Scientist: What stands out at this site is a phenylalanine on one of the target's helices, beside another phenylalanine and several glutamines. The target is an SCP2 domain-containing protein from Bilateria: MAQPKDFRVSVLFEILEGQLKQSGKPFVDKVKGTFCFKIKKDGKMGVWVVDMKNGSGSVKYDPKGKAEVTITIDDEDFIKLLTNELNPQQAFFQGKMKLAGNLGLAMRMKALESQLRPKL

The binder is a nanobody, numbered sequentially rather than by an antibody scheme, and starts as: QVQLQESGGGLVQAGGSLRLSCAASGTIFSTYAYGWYRQAPGKQREWVAGIFPGGSTYYADFVKGRFTISRDNAKNTVFLQMNSLKPEDTAVYYCNRKSTEDEDAEDPWGKGTQVTVSS

A model of the two together, with the target as the first chain:
């Protein structure tokens, strides 16, 4: 069974959760969407649900989670996105990152990227 | 089931232009993103250009303003206008729809259209 510790990106979701708990309302007001991140590593899949629609937002590890937008990407590739080693549009069109659901909301994912990037 | 048919390739001299077309059937065209890709002999398929449902366009670095991707939702067609062609642009060109489904299925690649640029 996949656990958060199996994935390098788990620390990124912990950072985001802390930011939302401290002052999440401005992010929620700007994004107004829910995101399900399906992260792949070594044949395992971890699932994080990021709620940027309700209250001050939340981050939850939930293998059965669903959201308005689903993002599927390898653990290594997600790290590369955040370190500018992989261009997001290129990743999407090359099939390294899959997007499902509301594509308009998916484009707001850039706001999340910028908030995680400075802390790494 | 979605079907994508590429056309418009051919032999052209360096510096010339071609316009590729990708006709889509068996799908709701307007709600998907589409990409153009190419594969030269002995090389891996590489992304060339992409277009989102809202019309935003993106290009691989090597394109450098020479190619333009566009779409016509009324005709269910994606285009690639290729200008200032170089011999290194010689390849089979493919289009593909980018999945927005919950399923993990990928659309099959079509036969592509051959572009040959002579010096």
């Amino acid at each position: 069974m996949a656990q958060p510790k199996d994935f390098r990106v788990s620390v990124l979701f912990e950072i985001l959760e802390g930011q939302l708990k401290q002052s999440g309302k401005p992010f929620v007001d700007k994004v107004k969407g829910t995101f399900c991140f399906k992260i792949k590593k070594d044949g395992k899949m971890g699932v994080w649900v990021v709620d940027m629609k309700n209250g001050s937002g939340s981050v939850k590890y939930d293998p059965k989670g669903k959201a308005e937008v689903t993002i599927t990407i390898d653990d290594e590739d997600f790290i590369k996105l955040l370190t500018n080693e992989l261009n997001p549009q290129q990743a999407f069109f090359q099939g390294k990152m899959k997007l499902a659901g509301n594509l308009g909301l998916a484009m707001r994912m850039k706001a999340l990227e910028s908030q995680l990037r400075p802390k790494l | 089931q979605v079907q994508l048919q590429e056309s418009g390739g051919g032999l052209v001299q360096a510096g010339g232009s071609l316009r590729l077309s990708c006709a889509a059937s068996g799908t709701i065209f307007s709600t998907y993103a589409y990409g153009w890709y190419r594969q030269a002999p002995g090389k891996q398929r590489e992304w060339v250009a992409g277009i989102f449902p809202g019309g935003s366009t993106y290009y691989a670095d090597f394109v450098k303003g020479r190619f333009t991707i566009s779409r016509d939702n009324a005709k269910n067609t994606v285009f690639l206008q290729m200008n200032s062609l170089k011999p290194e642009d010689t390849a089979v060109y493919y289009c593909n729809r980018k999945s927005t489904e919950d399923e993990d299925a990928e659309d099959p690649w079509g036969k592509g259209t051959q572009v040959t640029v002579s010096s």

Colleague: That phenylalanine is the target's F93. The binder's A33, Y37, W47, F52 and K98 surround it, while its P53 and T100 rest against the target's L103. All structures and binding changes here are computed, not measured.

Scientist: For the first step, is predicted binding gained or reduced with Y58Q, in CDR2?

Colleague: Gained. The tyrosine only leans on the target's Q89. Glutamine hydrogen-bonds to Q89 and Q90 and lies against both and F93, probably because its flexible amide pairs well with theirs. The binder's Y59 backbone also bonds to Q90, though its Y37 and K98 each lose some contact with F93. This becomes the incumbent, the best design so far and the base for further substitutions.

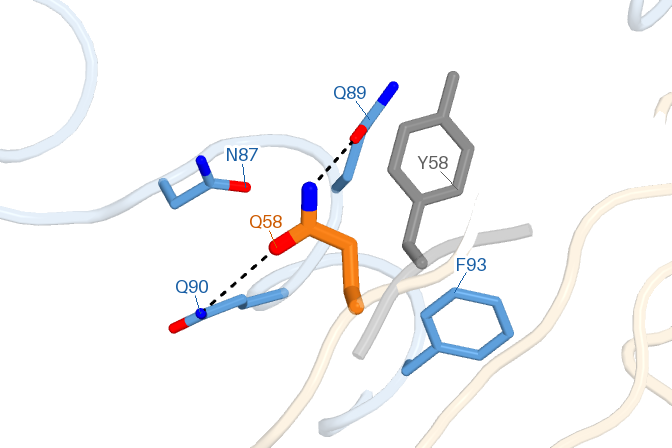
Y58Q near the target's N87, Q89, Q90 and F93, with the old side chain gray, the new one orange and target residues blue. Each close-up shows one of several predicted models, with close polar atoms joined by dashes; the discussion ignores those that don't recur across predictions.

Scientist: Would the G50R variant, also in CDR2, be expected to bind less well than the incumbent?

Colleague: Yes, far less well. Glycine grazes the target's F93, and with arginine no reliable pose emerges. Presumably a long, charged side chain cannot fit there. Glycine stays.

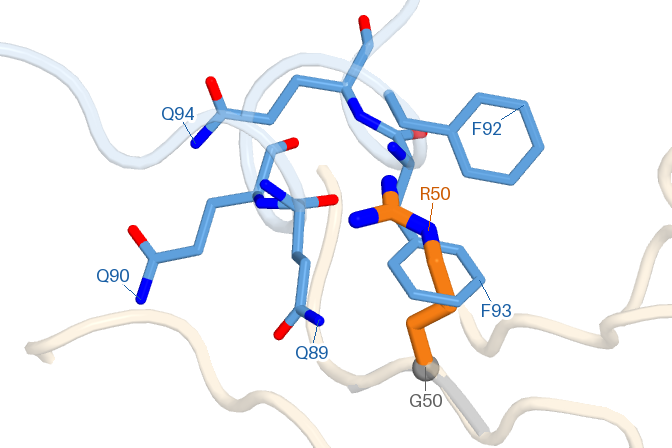
G50R laid onto the earlier pose, with the target's Q89, Q90, F92, F93 and Q94.

Scientist: Does P53D, along the same loop, strengthen the modelled hold on the target?

Colleague: No, it stays roughly where it was. Proline rests on the target's L103, while aspartate finds no lasting partner, so that nonpolar contact seems dispensable. The incumbent stands.

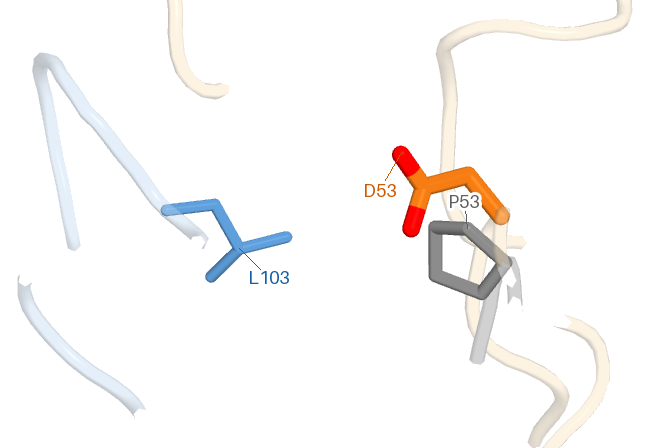
P53D beside the target's L103.

Scientist: Is computed binding gained or reduced with Y34G, in CDR1?

Colleague: Reduced, so tyrosine stays. Either residue only brushes the target's F93, yet the binder's Q58 loses Q90 and F93, even as its T100 reaches L99. The tyrosine may support the binding surface from within the nanobody.

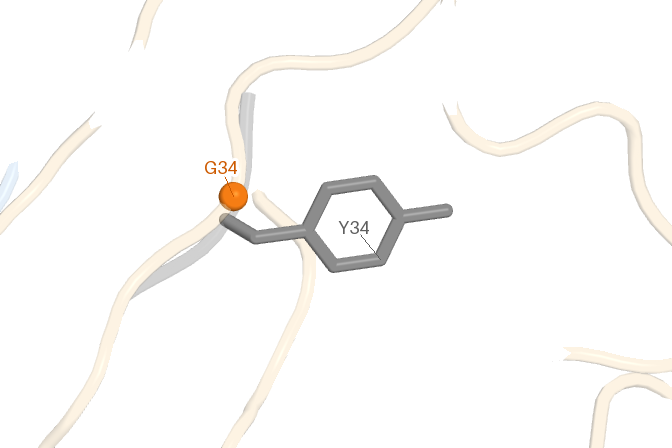
Y34G, with no target residue close enough to draw.

Scientist: Would A33I, next door, bind less well in the model?

Colleague: No, about as well. Isoleucine extends alanine's contact with the target's F93 to F92 and L103, but the binder's F52 loses F92 and its Q58 loses Q90. Gains and losses may cancel, and alanine remains.

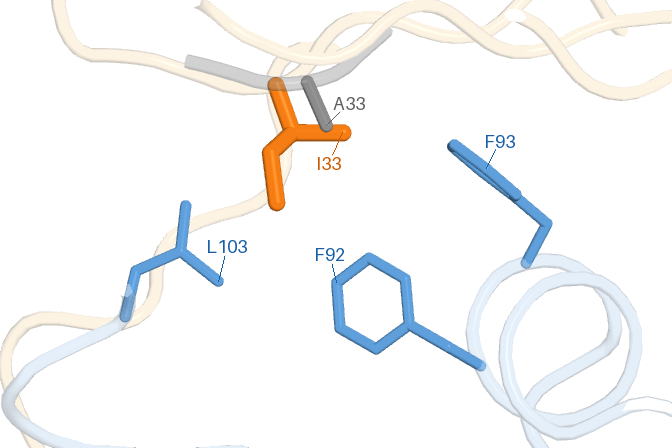
A33I with the target's F92, F93 and L103.

Scientist: Does S99N, in CDR3, strengthen the predicted hold?

Colleague: Yes, it does. Serine skims the target's L99, and asparagine only skims its K98 and L99. However, the binder's T100 now settles against F92 and L99, so the benefit may come through the loop's shape. Y58Q/S99N is the new incumbent.

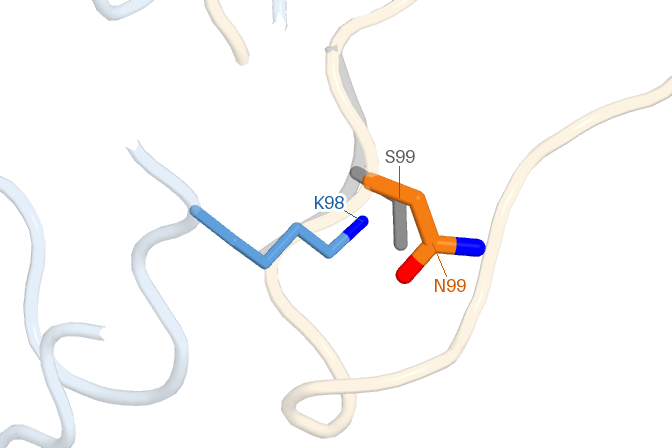
S99N near the target's K98.

Scientist: Is modelled binding gained or reduced with E106D, further along CDR3?

Colleague: Neither; it's unchanged. Glutamate hardly meets the target's K98, whereas the shorter aspartate forms a salt bridge with it. The binder's T100 loses L99, though, and an exposed charge pair may add little in water. Glutamate stays.

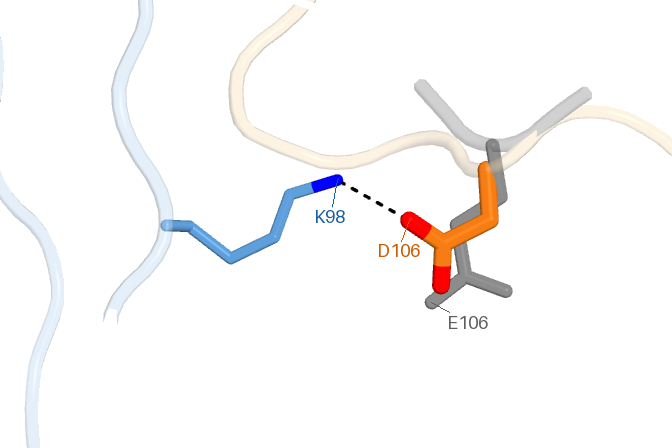
E106D beside the target's K98.

Scientist: Would T57L, in CDR2, be predicted to bind less well?

Colleague: No, about as well. Neither residue keeps contact with the target, so the extra hydrophobic surface has nothing to cover. It isn't kept.

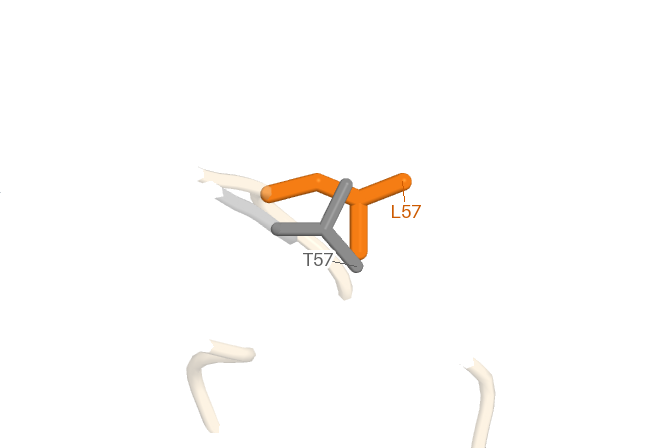
T57L, with no target residue within drawing range.

Scientist: Does F52I, in that loop too, strengthen the computed hold?

Colleague: No, it weakens it. Phenylalanine spans the target's Q89, F92, F93 and M107, while isoleucine retains only F93 and M107. The binder's Q58 also loses F93 and its bond to Q90. A broad ring seems to cover this patch better than a branched chain, so phenylalanine stays.

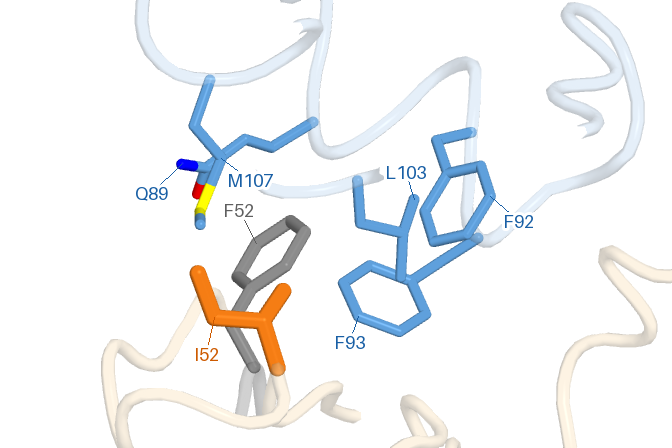
F52I among the target's Q89, F92, F93, L103 and M107.

Scientist: With G35I, in CDR1, is predicted binding gained or reduced?

Colleague: Reduced. Isoleucine presses on the target's F93, which glycine only grazes. But the binder's Y37 loses its hydrogen bond to the F93 backbone, and its T100 leaves F92 and L99. A side chain here may disturb how the helix sits, and the incumbent holds.

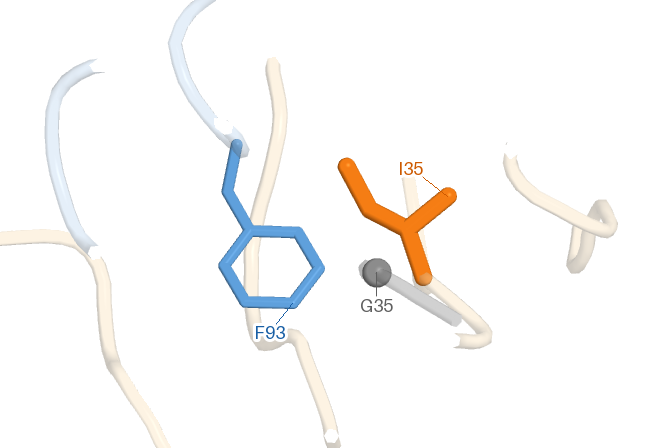
G35I against the target's F93.

Scientist: Would E103D, in CDR3, be expected to bind less well?

Colleague: No, about as well. Glutamate forms a salt bridge with the target's K38 and touches T70. Aspartate instead makes a backbone hydrogen bond with the target's K98, as does the binder's E101, while its T100 loses F92 and L99. The loop apparently finds a comparable arrangement. Glutamate remains.

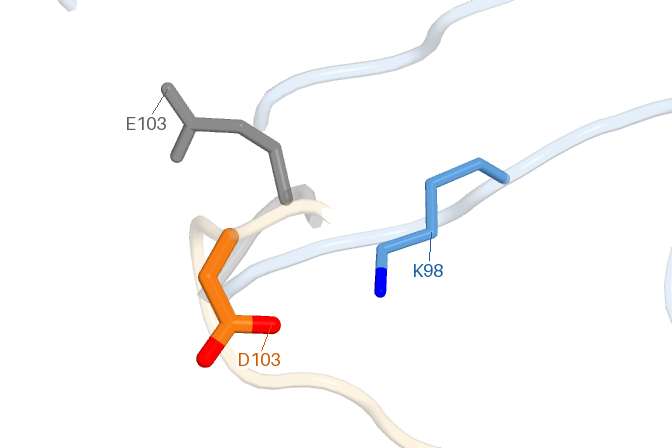
E103D near the target's K98, with the old binder laid onto the new pose.

Scientist: Does I51V, in CDR2, strengthen the modelled hold?

Colleague: No, it stays about level. Both residues only brush the target's F93. A salt bridge appears between the binder's E106 and the target's K98, again without evident benefit, and isoleucine stays.

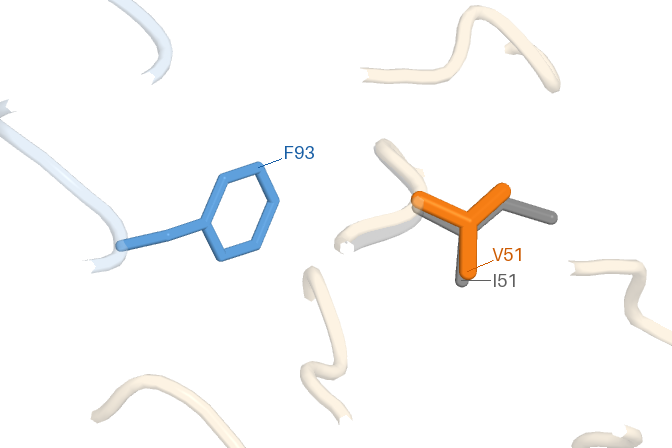
I51V near the target's F93.

Scientist: Is computed binding gained or reduced with A105I, in CDR3?

Colleague: Neither. Alanine's backbone bonds to the target's K98, isoleucine has no settled contact, and the binder's T100 loses L99. The contacts don't explain why this costs nothing. The incumbent is unchanged.

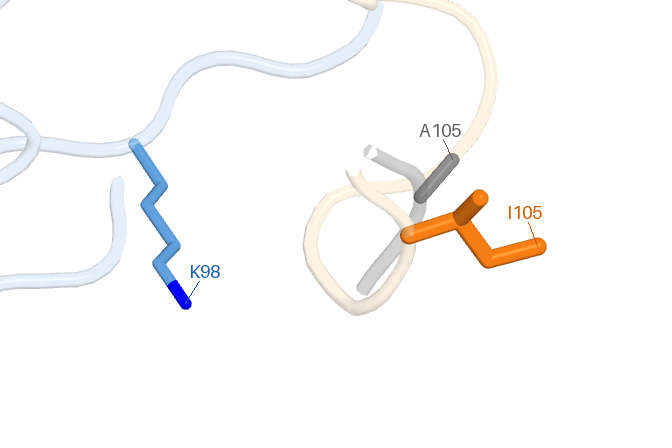
A105I near the target's K98.

Scientist: Would A33M, in CDR1, bind less well in the model?

Colleague: Yes, less well. Alanine in this incumbent touches the target's F92 and F93, and methionine adds L103. But the binder's F52 loses F92, and its K98 loses a hydrogen bond to the F92 backbone. As with isoleucine, extra bulk seems to displace neighbours, here at a net cost. Alanine stays.

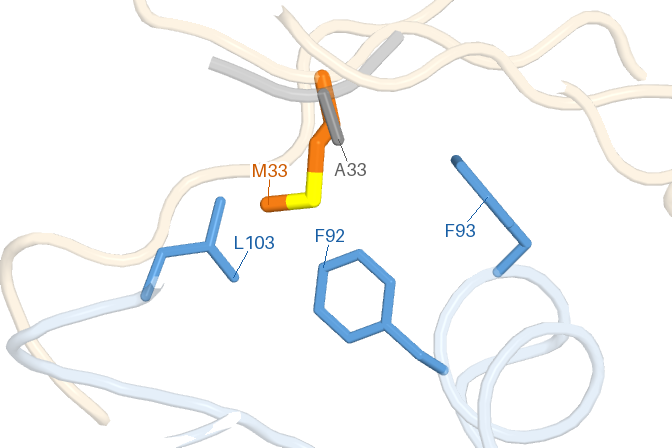
A33M with the target's F92, F93 and L103.

Scientist: Does T100G, in CDR3, strengthen the predicted hold?

Colleague: No, it gets weaker. Glycine keeps the backbone-to-backbone hydrogen bond with the target's G101 but gives up threonine's contact with F92 and L99. Lost packing and a looser loop could both contribute, and threonine remains.

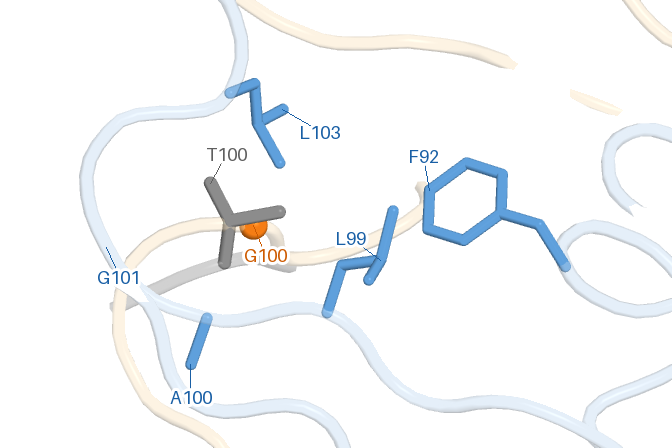
T100G beside the target's F92, L99, A100, G101 and L103.

Scientist: Is expected binding gained or reduced with G35S, in CDR1?

Colleague: Reduced, so glycine stays. Serine, like glycine, hardly touches the target's F93. Yet the binder's K98 shifts its hydrogen bond from the F92 backbone to that of F93, and its T100 loses L99. Taken with isoleucine, this suggests even a small side chain disturbs the fit.

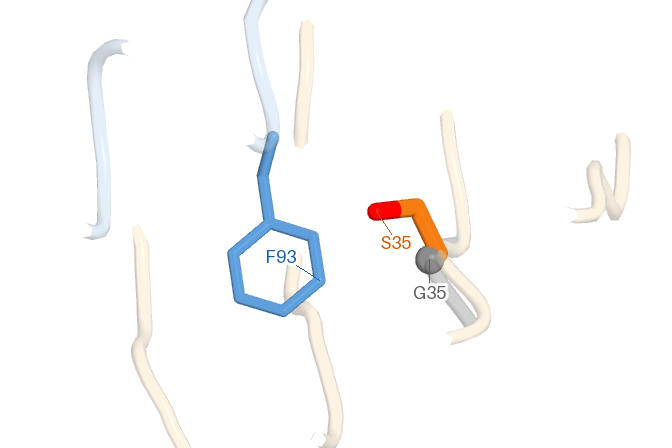
G35S near the target's F93.

Scientist: Which design comes out best overall?

Colleague: Y58Q/S99N, predicted to bind far better than the start, with moderate confidence in its interface. Its sequence is: QVQLQESGGGLVQAGGSLRLSCAASGTIFSTYAYGWYRQAPGKQREWVAGIFPGGSTQYADFVKGRFTISRDNAKNTVFLQMNSLKPEDTAVYYCNRKNTEDEDAEDPWGKGTQVTVSS

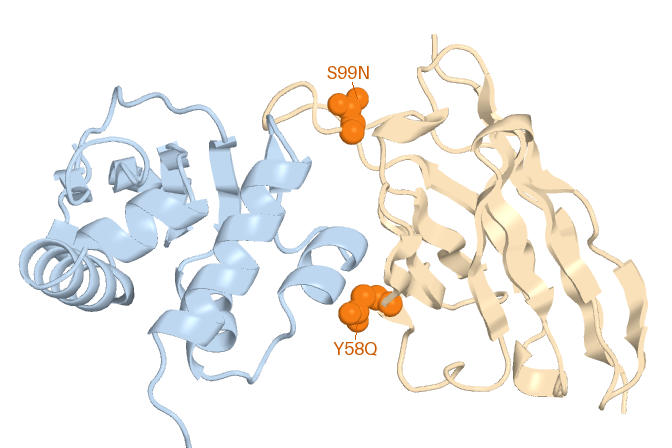
The final complex, target pale blue and binder pale orange, with side chains that differ from the start as orange spheres.

Scientist: So what does this target want from a binder?

Colleague: The predictions favor a close fit around the target's F92 and F93. That means an aromatic ring at binder position 52, a small residue at 33, and glycine at 35 and 50. The binder's W47 adds packing, and its Y37 and K98 bond to the helix backbone, though none of these is varied.

They also favor glutamine at binder position 58, facing the target's Q89 and Q90, and asparagine at 99 beside a threonine at 100 that reaches the target's F92 and L99. The binder's Y34 appears to matter as support.

What they discourage is crowding F93, whether with arginine at binder position 50, isoleucine or serine at 35, or methionine at 33, and stripping away the ring at 52 or the side chains at 34 and 100. Extra contact with the target's L103, or a salt bridge to its K98, brings no predicted gain.